The binder covers a largely hydrophobic surface of the glyoxalase/fosfomycin resistance/dioxygenase domain-containing protein from Treponema socranskii, where aromatic and aliphatic side chains from strands, a helical stretch and nearby loops lie together.

Target sequence: MVFDHVCLQVSDILWCIQLFSDVFGMKISKHSGDLSHPSQVWLDAVLQLNEVKNATDNGTGIFGHLACCVPDTDAIIKKLYAYGGKSLPQGINWVQLPNGIILEILQQE

Starting minibinder, 80 residues: DEDEDEDEDDADGDLTGNSPAGKAFRAILKQMTLQEQILFLIMLIQALENSEEPNSPRTKRIIRRLRRLLRRVQRRLAAQ

Predicted starting complex, target first:
């Protein structure tokens, strides 16, 4: 299993881009919307930032979700349900754990 | 079992020091649960280990500081 990315729900995306650039040297690898003020960016293909008005109103807080690459998605999703995980409307590969953490389960290539 | 932020590069002003950027990073972490902080720190360490210069002195120093933070958060979670 390898972590593919983490999604953060942030209220000031330009400030966060600058912070992760300054601290970790991360660069925009992909964006949505206007580059001067995007609605979403990916930093080094591993950190997804979504600009939101209030992260708690989105039902997750600042930590949006963790995406994991696994050898057998069906097996992992079944195990997550056995530990009390629940399906989400985003798709069959999206599971919310009992502690509130949202996982996106991706097929390892 | 001490929570130490000791580092020979205190003047560097990196993520564990008193720099504005270091304080801001830790403020972002504090908005997360302990479990979320653990996952986020692991992802950052993985990203740096897979970066273009994973063995540079700067990258190694950042990874070491992230691992120290990760151990501190893991101990705090275990103490709950």
């Amino acid at each position: 299993m390898v972590f593919d990315h983490v999604c953060l729900q942030v209220s000031d995306i330009l400030w966060c881009i600058q912070l992760f650039s300054d601290v970790f040297g991360m660069k925009i690898s992909k964006h949505s919307g206007d580059l001067s003020h995007p609605s979403q960016v990916w930093l080094d293909a591993v950190l997804q930032l979504n600009e939101v008005k209030n992260a708690t109103d989105n039902g997750t807080g600042i930590f949006g979700h963790l995406a994991c690459c696994v050898p057998d998605t069906d097996a992992i999703i079944k195990k997550l349900y056995a530990y009390g995980g629940k399906s989400l409307p985003q798709g069959i590969n999206w599971v919310q754990l009992p502690n509130g953490i949202i996982l996106e389960i991706l097929q390892q290539e | 079992d001490e929570d130490e932020d000791e580092d020979e590069d205190d003047a560097d002003g990196d993520l564990t020091g008193n720099s504005p950027a270091g304080k801001a990073f830790r403020a972002i972490l504090k908005q997360m649960t302990l479990q979320e902080q653990i996952l986020f720190l692991i992802m950052l360490i993985q990203a740096l280990e897979n970066s273009e210069e994973p063995n540079s002195p700067r990258t190694k120093r950042i990874i070491r500081r992230l691992r120290r933070l990760l151990r501190r958060v893991q101990r705090r979670l275990a103490a709950q």

The binder's third helix crosses the target's strands, presenting Leu39, Phe40, Ile42, Met43 and Gln46. Its second helix meets target Trp15, Leu19, Phe20 and Phe24, and its fourth helix and loop residue Leu15 also reach target Phe24.

All structures and binding effects here are computed, and none is an experimental measurement. Residues belong to the binder unless marked as the target's. Each mutant is compared with the parent sequence, meaning the best design up to that point.

Does the F25W+F40L+Q46E+R58I mutant represent an improvement in binding to the target?

Prediction: No, a regression. Phe40 reaches target Val6, Leu8 and Phe20, whereas the smaller leucine keeps only the first. Glu46 loses the hydrogen bond that glutamine makes to the backbone of target Phe3, while Trp25 retains the old contacts. The losses at 40 and 46 plausibly outweigh new contacts elsewhere with target His5 and Met26.

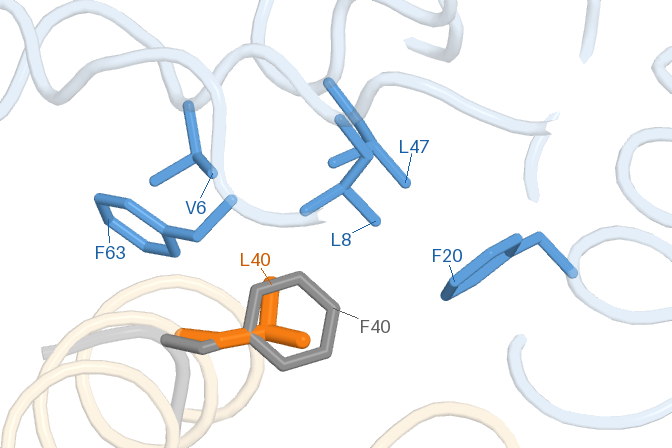
F40L beside target Val6, Leu8 and Phe20, with the old side chain gray, the new one orange and target residues blue. Throughout, dashed lines are the polar contacts of just the one model drawn; a bond that most other predictions lack is treated as absent in the text.

Could A21I+L39K+R58W weaken the interaction with the target?

Prediction: Yes, it likely weakens it greatly, and no reliable bound arrangement emerges. Ala21 and Arg58 only graze the target, but Leu39 sits among target Phe3, Phe63, Leu66 and Ile101. Burying a charged lysine in those oily surroundings is the likeliest cost.

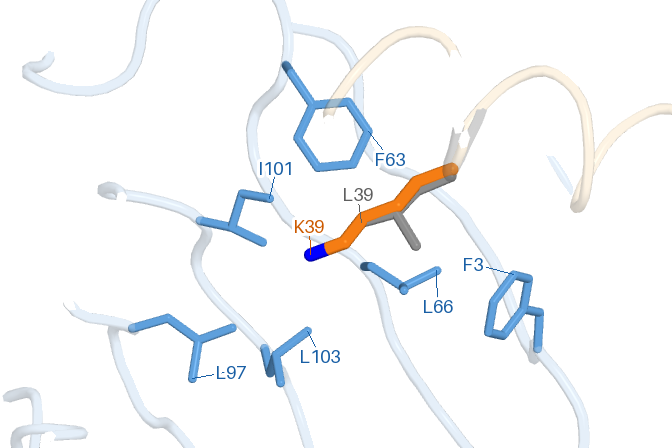
L39K, overlaid on the parent's pose, near target Phe3, Phe63, Leu66 and Ile101.

Which label fits F25L+Q35R+Q46V: beneficial, detrimental, or neutral?

Prediction: Strongly detrimental, with the binder's placement left uncertain. Leucine offers less surface than Phe25 to target Phe20 and Phe24, and valine cannot supply the side-chain hydrogen bond of Gln46. Either may matter more than the change at Gln35, which only brushes the target.

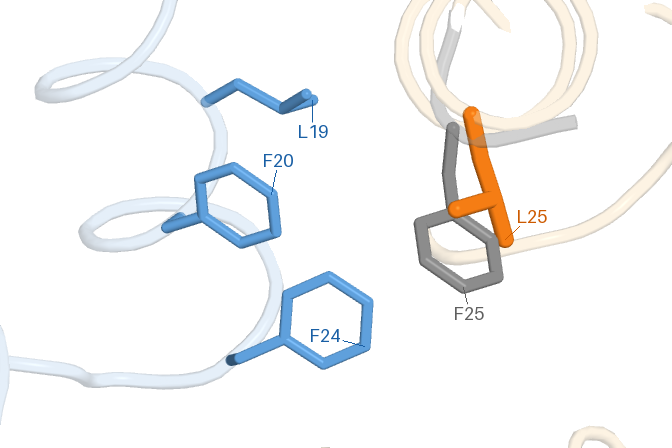
F25L with target Leu19, Phe20 and Phe24.

Does F40Q strengthen binding to the target?

Prediction: No, binding gets much weaker. This replacement alone leaves the complex without a dependable structure. The Phe40 ring lies against Val6 and Leu8 on a target strand and Phe20 on a target helix. A polar amide there would probably shed water without finding hydrogen-bond partners in return.

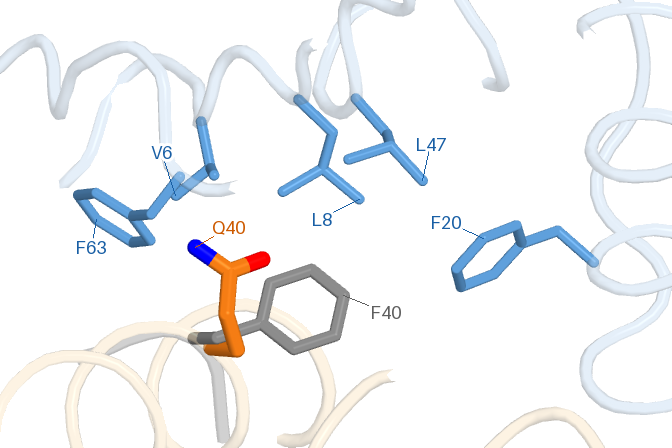
F40Q, overlaid on the parent's pose, among target Val6, Leu8 and Phe20.

What is the binding outcome of I42M?

Prediction: Improved binding. Both side chains rest against target Phe3, so the contacts alone do not explain the gain. Methionine, flexible and unbranched, may fit the ring more closely or suit the third helix better. I42M enters the parent sequence.

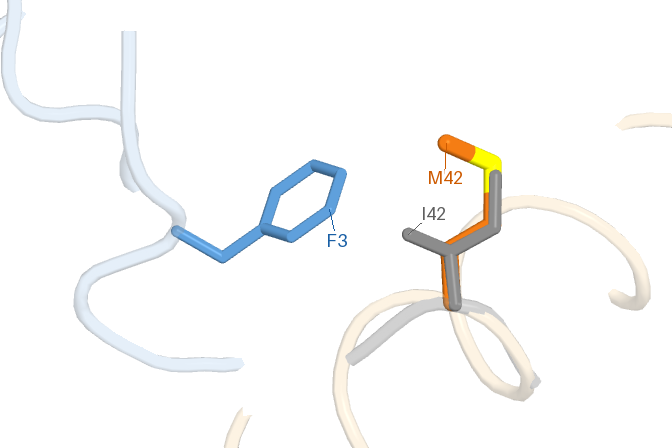
I42M next to target Phe3.

Is I28V+M42I+A47V+R58Q an improvement in binding?

Prediction: No, a large regression. In the second helix, Ile28 spans target Trp15, Leu19 and Phe20, but the shorter valine reaches only the tryptophan, and Ala24 also loses target Leu19. Val47 keeps its contact with target Val46, while Gln58 makes no lasting contact. Thinner packing probably adds to the cost of undoing I42M.

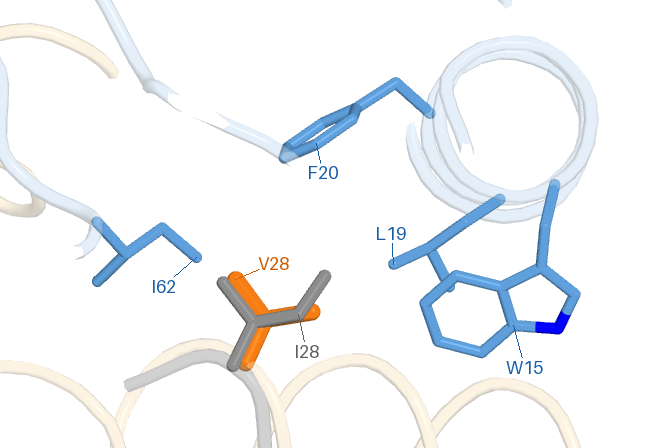
I28V with target Trp15, Leu19, Phe20 and Ile62.

Could A21V+F40M+Q46I+L66V weaken the interaction?

Prediction: Yes, it likely weakens it severely, leaving no trustworthy binding mode. Met40 stays hydrophobic but lacks the broad ring that touches target Val6, Leu8, Phe20 and Leu47 in the parent. The mutant also removes the Gln46 amide and shortens Leu66 beside target Phe24, so the blame may be shared.

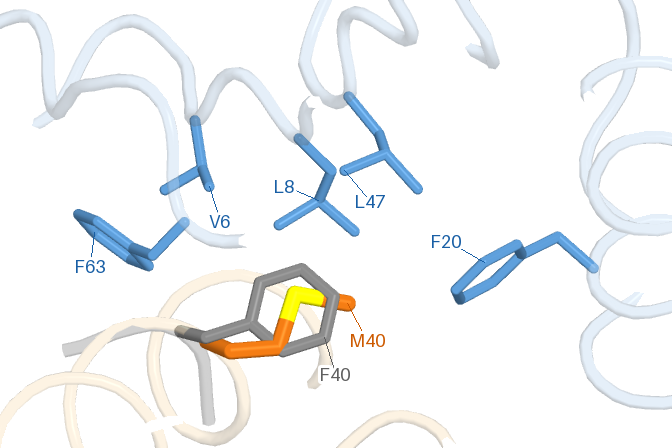
F40M amid target Val6, Leu8, Phe20 and Leu47.

Is L15K+L39M+Q46R+R58A beneficial, detrimental, or neutral?

Prediction: Highly detrimental. Lys15 gives up leucine's contacts with target Val23 and Phe24, and Arg46 loses both the packing and the hydrogen bond at target Phe3. Met39 trades target Leu66 for target Phe63, and Phe40 loses target Val6. Long, charged side chains appear poorly matched to the nonpolar partners of positions 15 and 46.

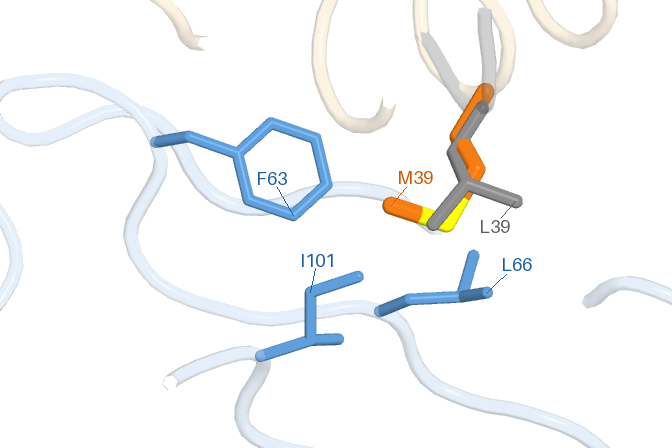
L39M with target Phe63, Leu66 and Ile101.

Does E36L strengthen the binder's hold on the target?

Prediction: No, binding gets far weaker, and the binder cannot be placed reliably. Glu36, early in the third helix, lies against target Phe63 and Ile101. Leucine would seem to suit such neighbours, so the contacts do not explain the result. Perhaps glutamate packs with its carbon chain while keeping its charged tip in water.

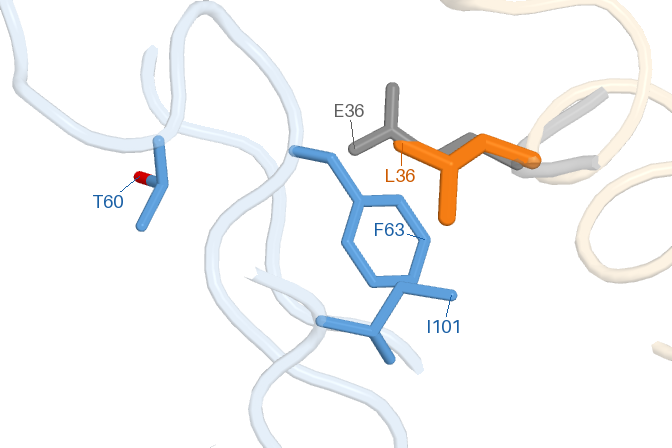
E36L near target Thr60, Phe63 and Ile101.

How is the binding outcome of Q46W best characterised?

Prediction: Impaired binding. Tryptophan still leans on target Phe3, but the hydrogen bond to that residue's backbone disappears. As this is the only replacement, it suggests that glutamine's value lies in satisfying a polar backbone group on the target strand, which extra bulk does not make up for.

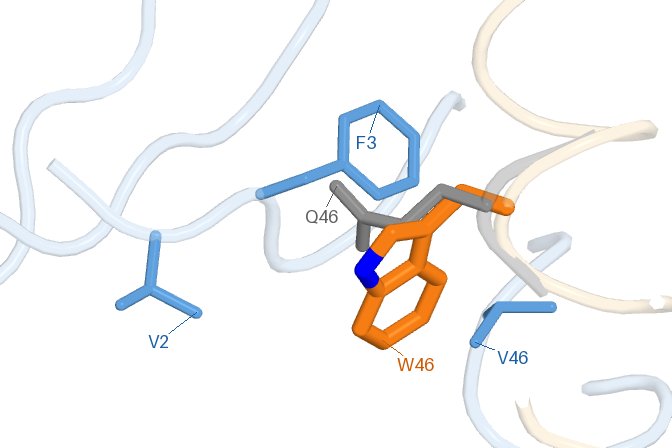
Q46W with target Val2, Phe3 and Val46.

Does F25L+Q31A+M43A represent an improvement in binding?

Prediction: No, a major regression. Leu25 loses target Phe20, and Ala43 loses target Val6 and Val46, although Ala31 still touches target Ile62. The binder shifts, taking Met42 off target Phe3 and both Leu15 and Leu44 off target Phe24. It may be moving to fill the space left by smaller side chains.

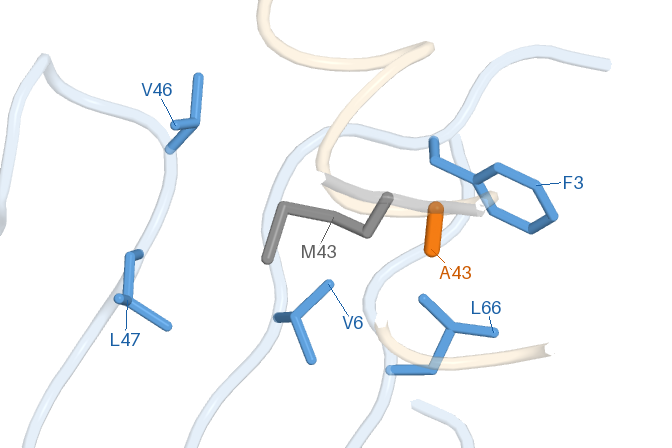
M43A with target Phe3, Val6, Val46 and Leu66.

Could A24T+F25M+M43V+Q46I weaken the interaction with the target?

Prediction: Yes, it likely weakens it sharply, and no convincing complex results. Valine probably cannot match the reach of Met43 across target Phe3, Val6 and Val46. The Phe25 ring and Gln46 amide also go, and threonine brings a hydroxyl toward target Trp15 and Leu19, so no single cause stands out.

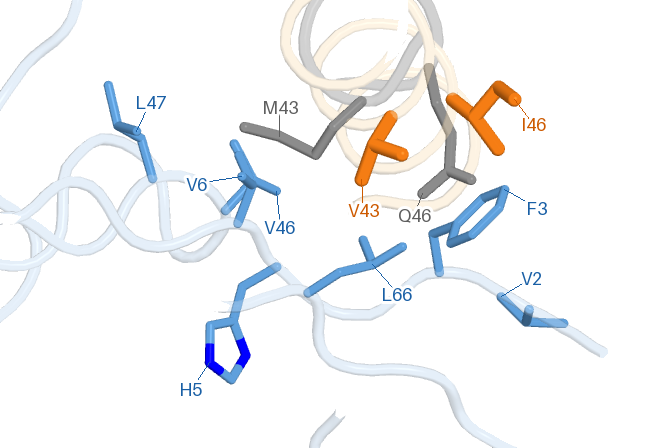
M43V and Q46I near target Phe3, Val6 and Val46.

Which label suits M42L: beneficial, detrimental, or neutral?

Prediction: Neutral. Leucine takes over methionine's contact with target Phe3. Unlike the original isoleucine, neither branches at the beta carbon, which may explain why both suit this helical position. The parent sequence keeps Met42.

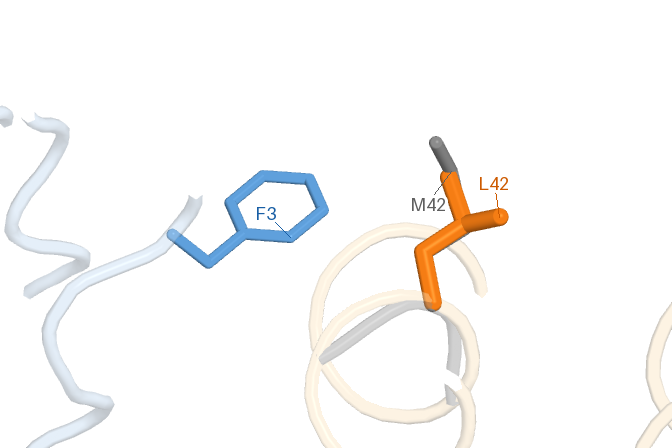
M42L next to target Phe3.

Does L15I+I28K+L39F+L48G strengthen binding?

Prediction: No, binding gets much weaker, with no well-defined docking. Lys28 brings a charge to target Trp15, Leu19 and Phe20, and Phe39 may crowd target Leu66 and Ile101. Leu48 has little contact to lose, but glycine could loosen the third helix.

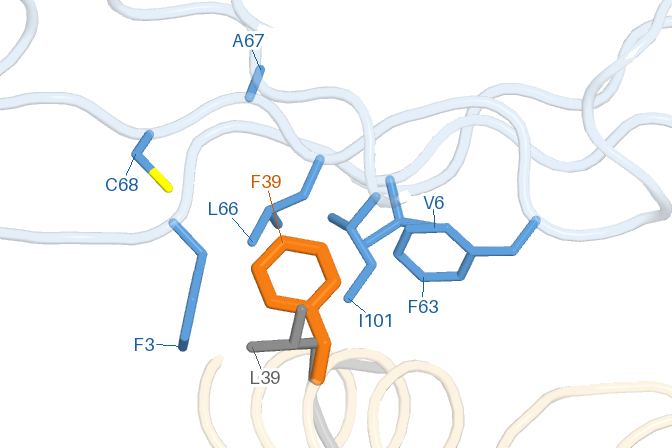
L39F, overlaid on the parent's pose, near target Phe63, Leu66 and Ile101.

What binding outcome follows from L15I+F25Y+E36F?

Prediction: Severely impaired binding, with the bound geometry in doubt. Position 36 again receives a hydrophobic side chain beside target Phe63 and Ile101, echoing E36L. Tyr25 also adds a hydroxyl near target Phe20 and Phe24, where it may lack a partner.

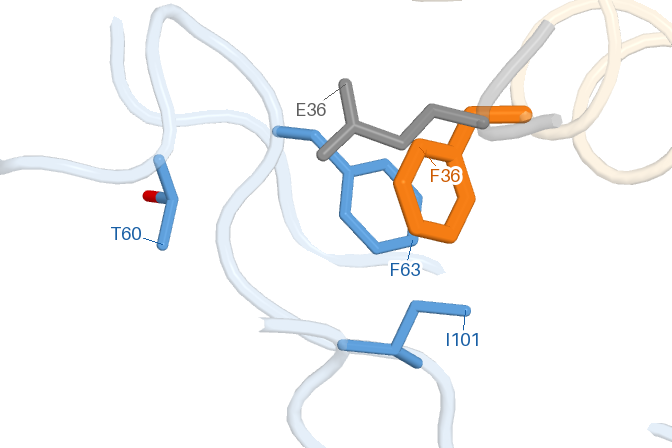
E36F with target Thr60, Phe63 and Ile101.

Does the L15Q+E36L+L39F+L66M mutant improve binding?

Prediction: No, a steep regression, without a credible placement. E36L is damaging alone and could account for this. The accompanying replacements, including a polar Gln15 by target Val23 and Phe24 and a bulkier Phe39 by target Leu66 and Ile101, do not rescue it.

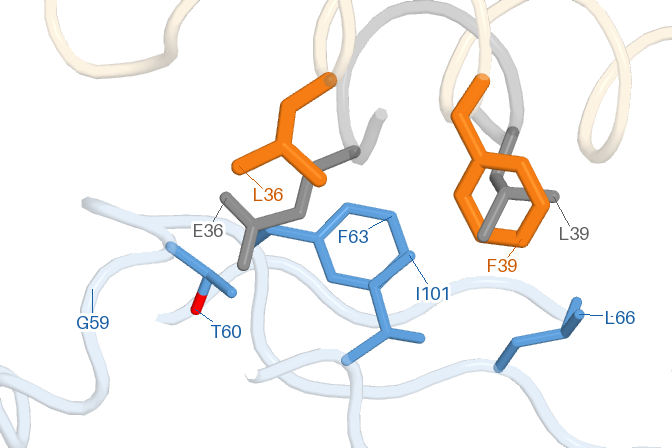
L39F and E36L near target Phe63, Leu66 and Ile101.

Could I28L+M43F+L48A weaken the interaction?

Prediction: Unlikely; it should strengthen it greatly. Phe43 keeps methionine's contacts with target Phe3, Val6 and Val46 and extends to target His5 and Leu47. Leu28 retains target Phe20 while exchanging target Trp15 and Leu19 for target Ile62, and Ala48 gives up only a glancing touch on target Phe24. Ala24 and Ala47 lose some packing.

A broad ring covering more of the target's strands is an attractive explanation, though no mutant tests M43F alone. All three replacements join the parent sequence.

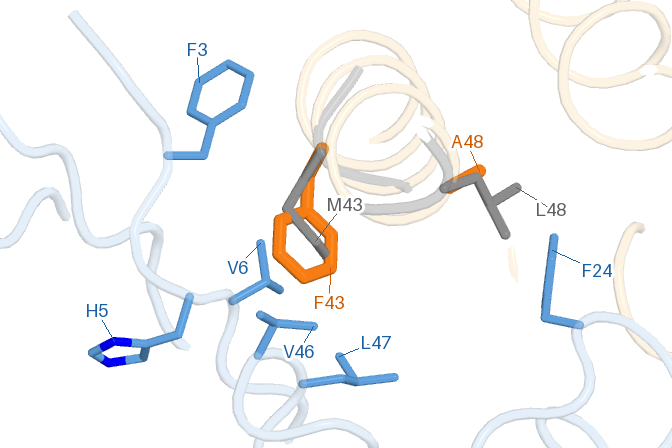
M43F and L48A with target Phe3, His5, Val6, Phe24, Val46 and Leu47.

Is L15W+F40Y+F43Y+A47V beneficial, detrimental, or neutral?

Prediction: Very detrimental, and the binder's position becomes unreliable. Phe40 and Phe43 both sit in mostly nonpolar surroundings, sharing target Val6 and Leu47, where tyrosine hydroxyls may find neither room nor partners. Added bulk at 15 and 47 could contribute too.

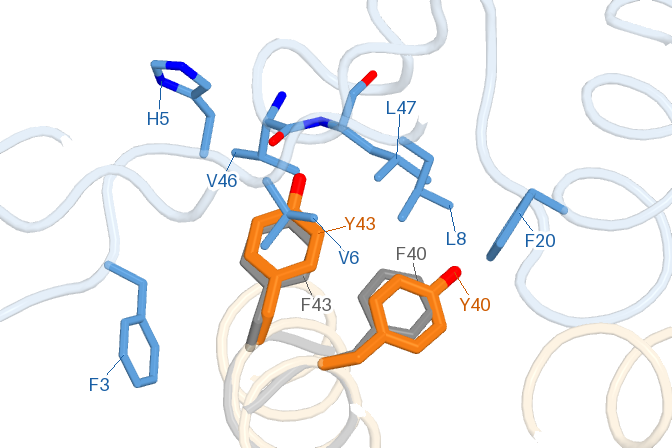
F43Y and F40Y, overlaid on the parent's pose, among target Phe3, Val6, Phe20 and Leu47.

Does L15P+T16G+K23R+R65Q strengthen binding to the target?

Prediction: Yes, it strengthens binding. Pro15 preserves leucine's contacts with target Val23 and Phe24, positions 16, 23 and 65 make no persistent contact before or after, and Gln31 loses target Ile62. The contacts therefore do not explain the gain, though proline and glycine might favor a suitable loop shape. All four replacements are carried forward.

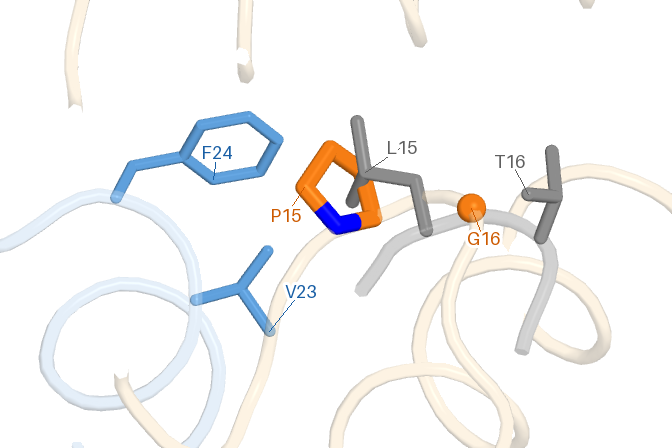
L15P and T16G near target Val23 and Phe24.

Which design comes out best overall?

It carries L15P+T16G+K23R+I28L+I42M+M43F+L48A+R65Q and is predicted to bind far better than the start, through a confidently modelled interface.

Its sequence: DEDEDEDEDDADGDPGGNSPAGRAFRALLKQMTLQEQILFLMFLIQAAENSEEPNSPRTKRIIRQLRRLLRRVQRRLAAQ

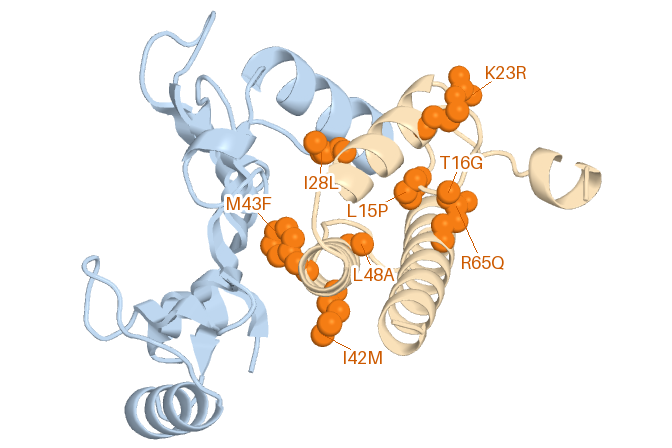
The whole final complex, with the target pale blue, the binder pale orange and side chains that differ from the start as orange spheres.

What does this target want from a binder?

The predictions favor a hydrophobic helix face laid across the target's strands, with phenylalanine at 40 and 43, methionine or leucine at 42 against target Phe3, and Gln46 hydrogen-bonding to that residue's backbone. Glu36 and Leu39 cover the region around target Ile101. Around this core, Leu28 bridges target Phe20 and Ile62; Pro15, Phe25, Leu44, Ile62 and Leu66 surround target Phe24; and Arg58 hydrogen-bonds to the backbone of target Val23.

Single replacements argue against glutamine at 40, isoleucine at 42, leucine at 36 and tryptophan at 46. With less certainty, combined ones argue against charges at 15, 28 and 39, smaller side chains at 25, 40 and 43, and tyrosine in place of the interface phenylalanines. Even on this oily surface, the predictions favor keeping polar Glu36 and Gln46 alongside closely fitted nonpolar side chains.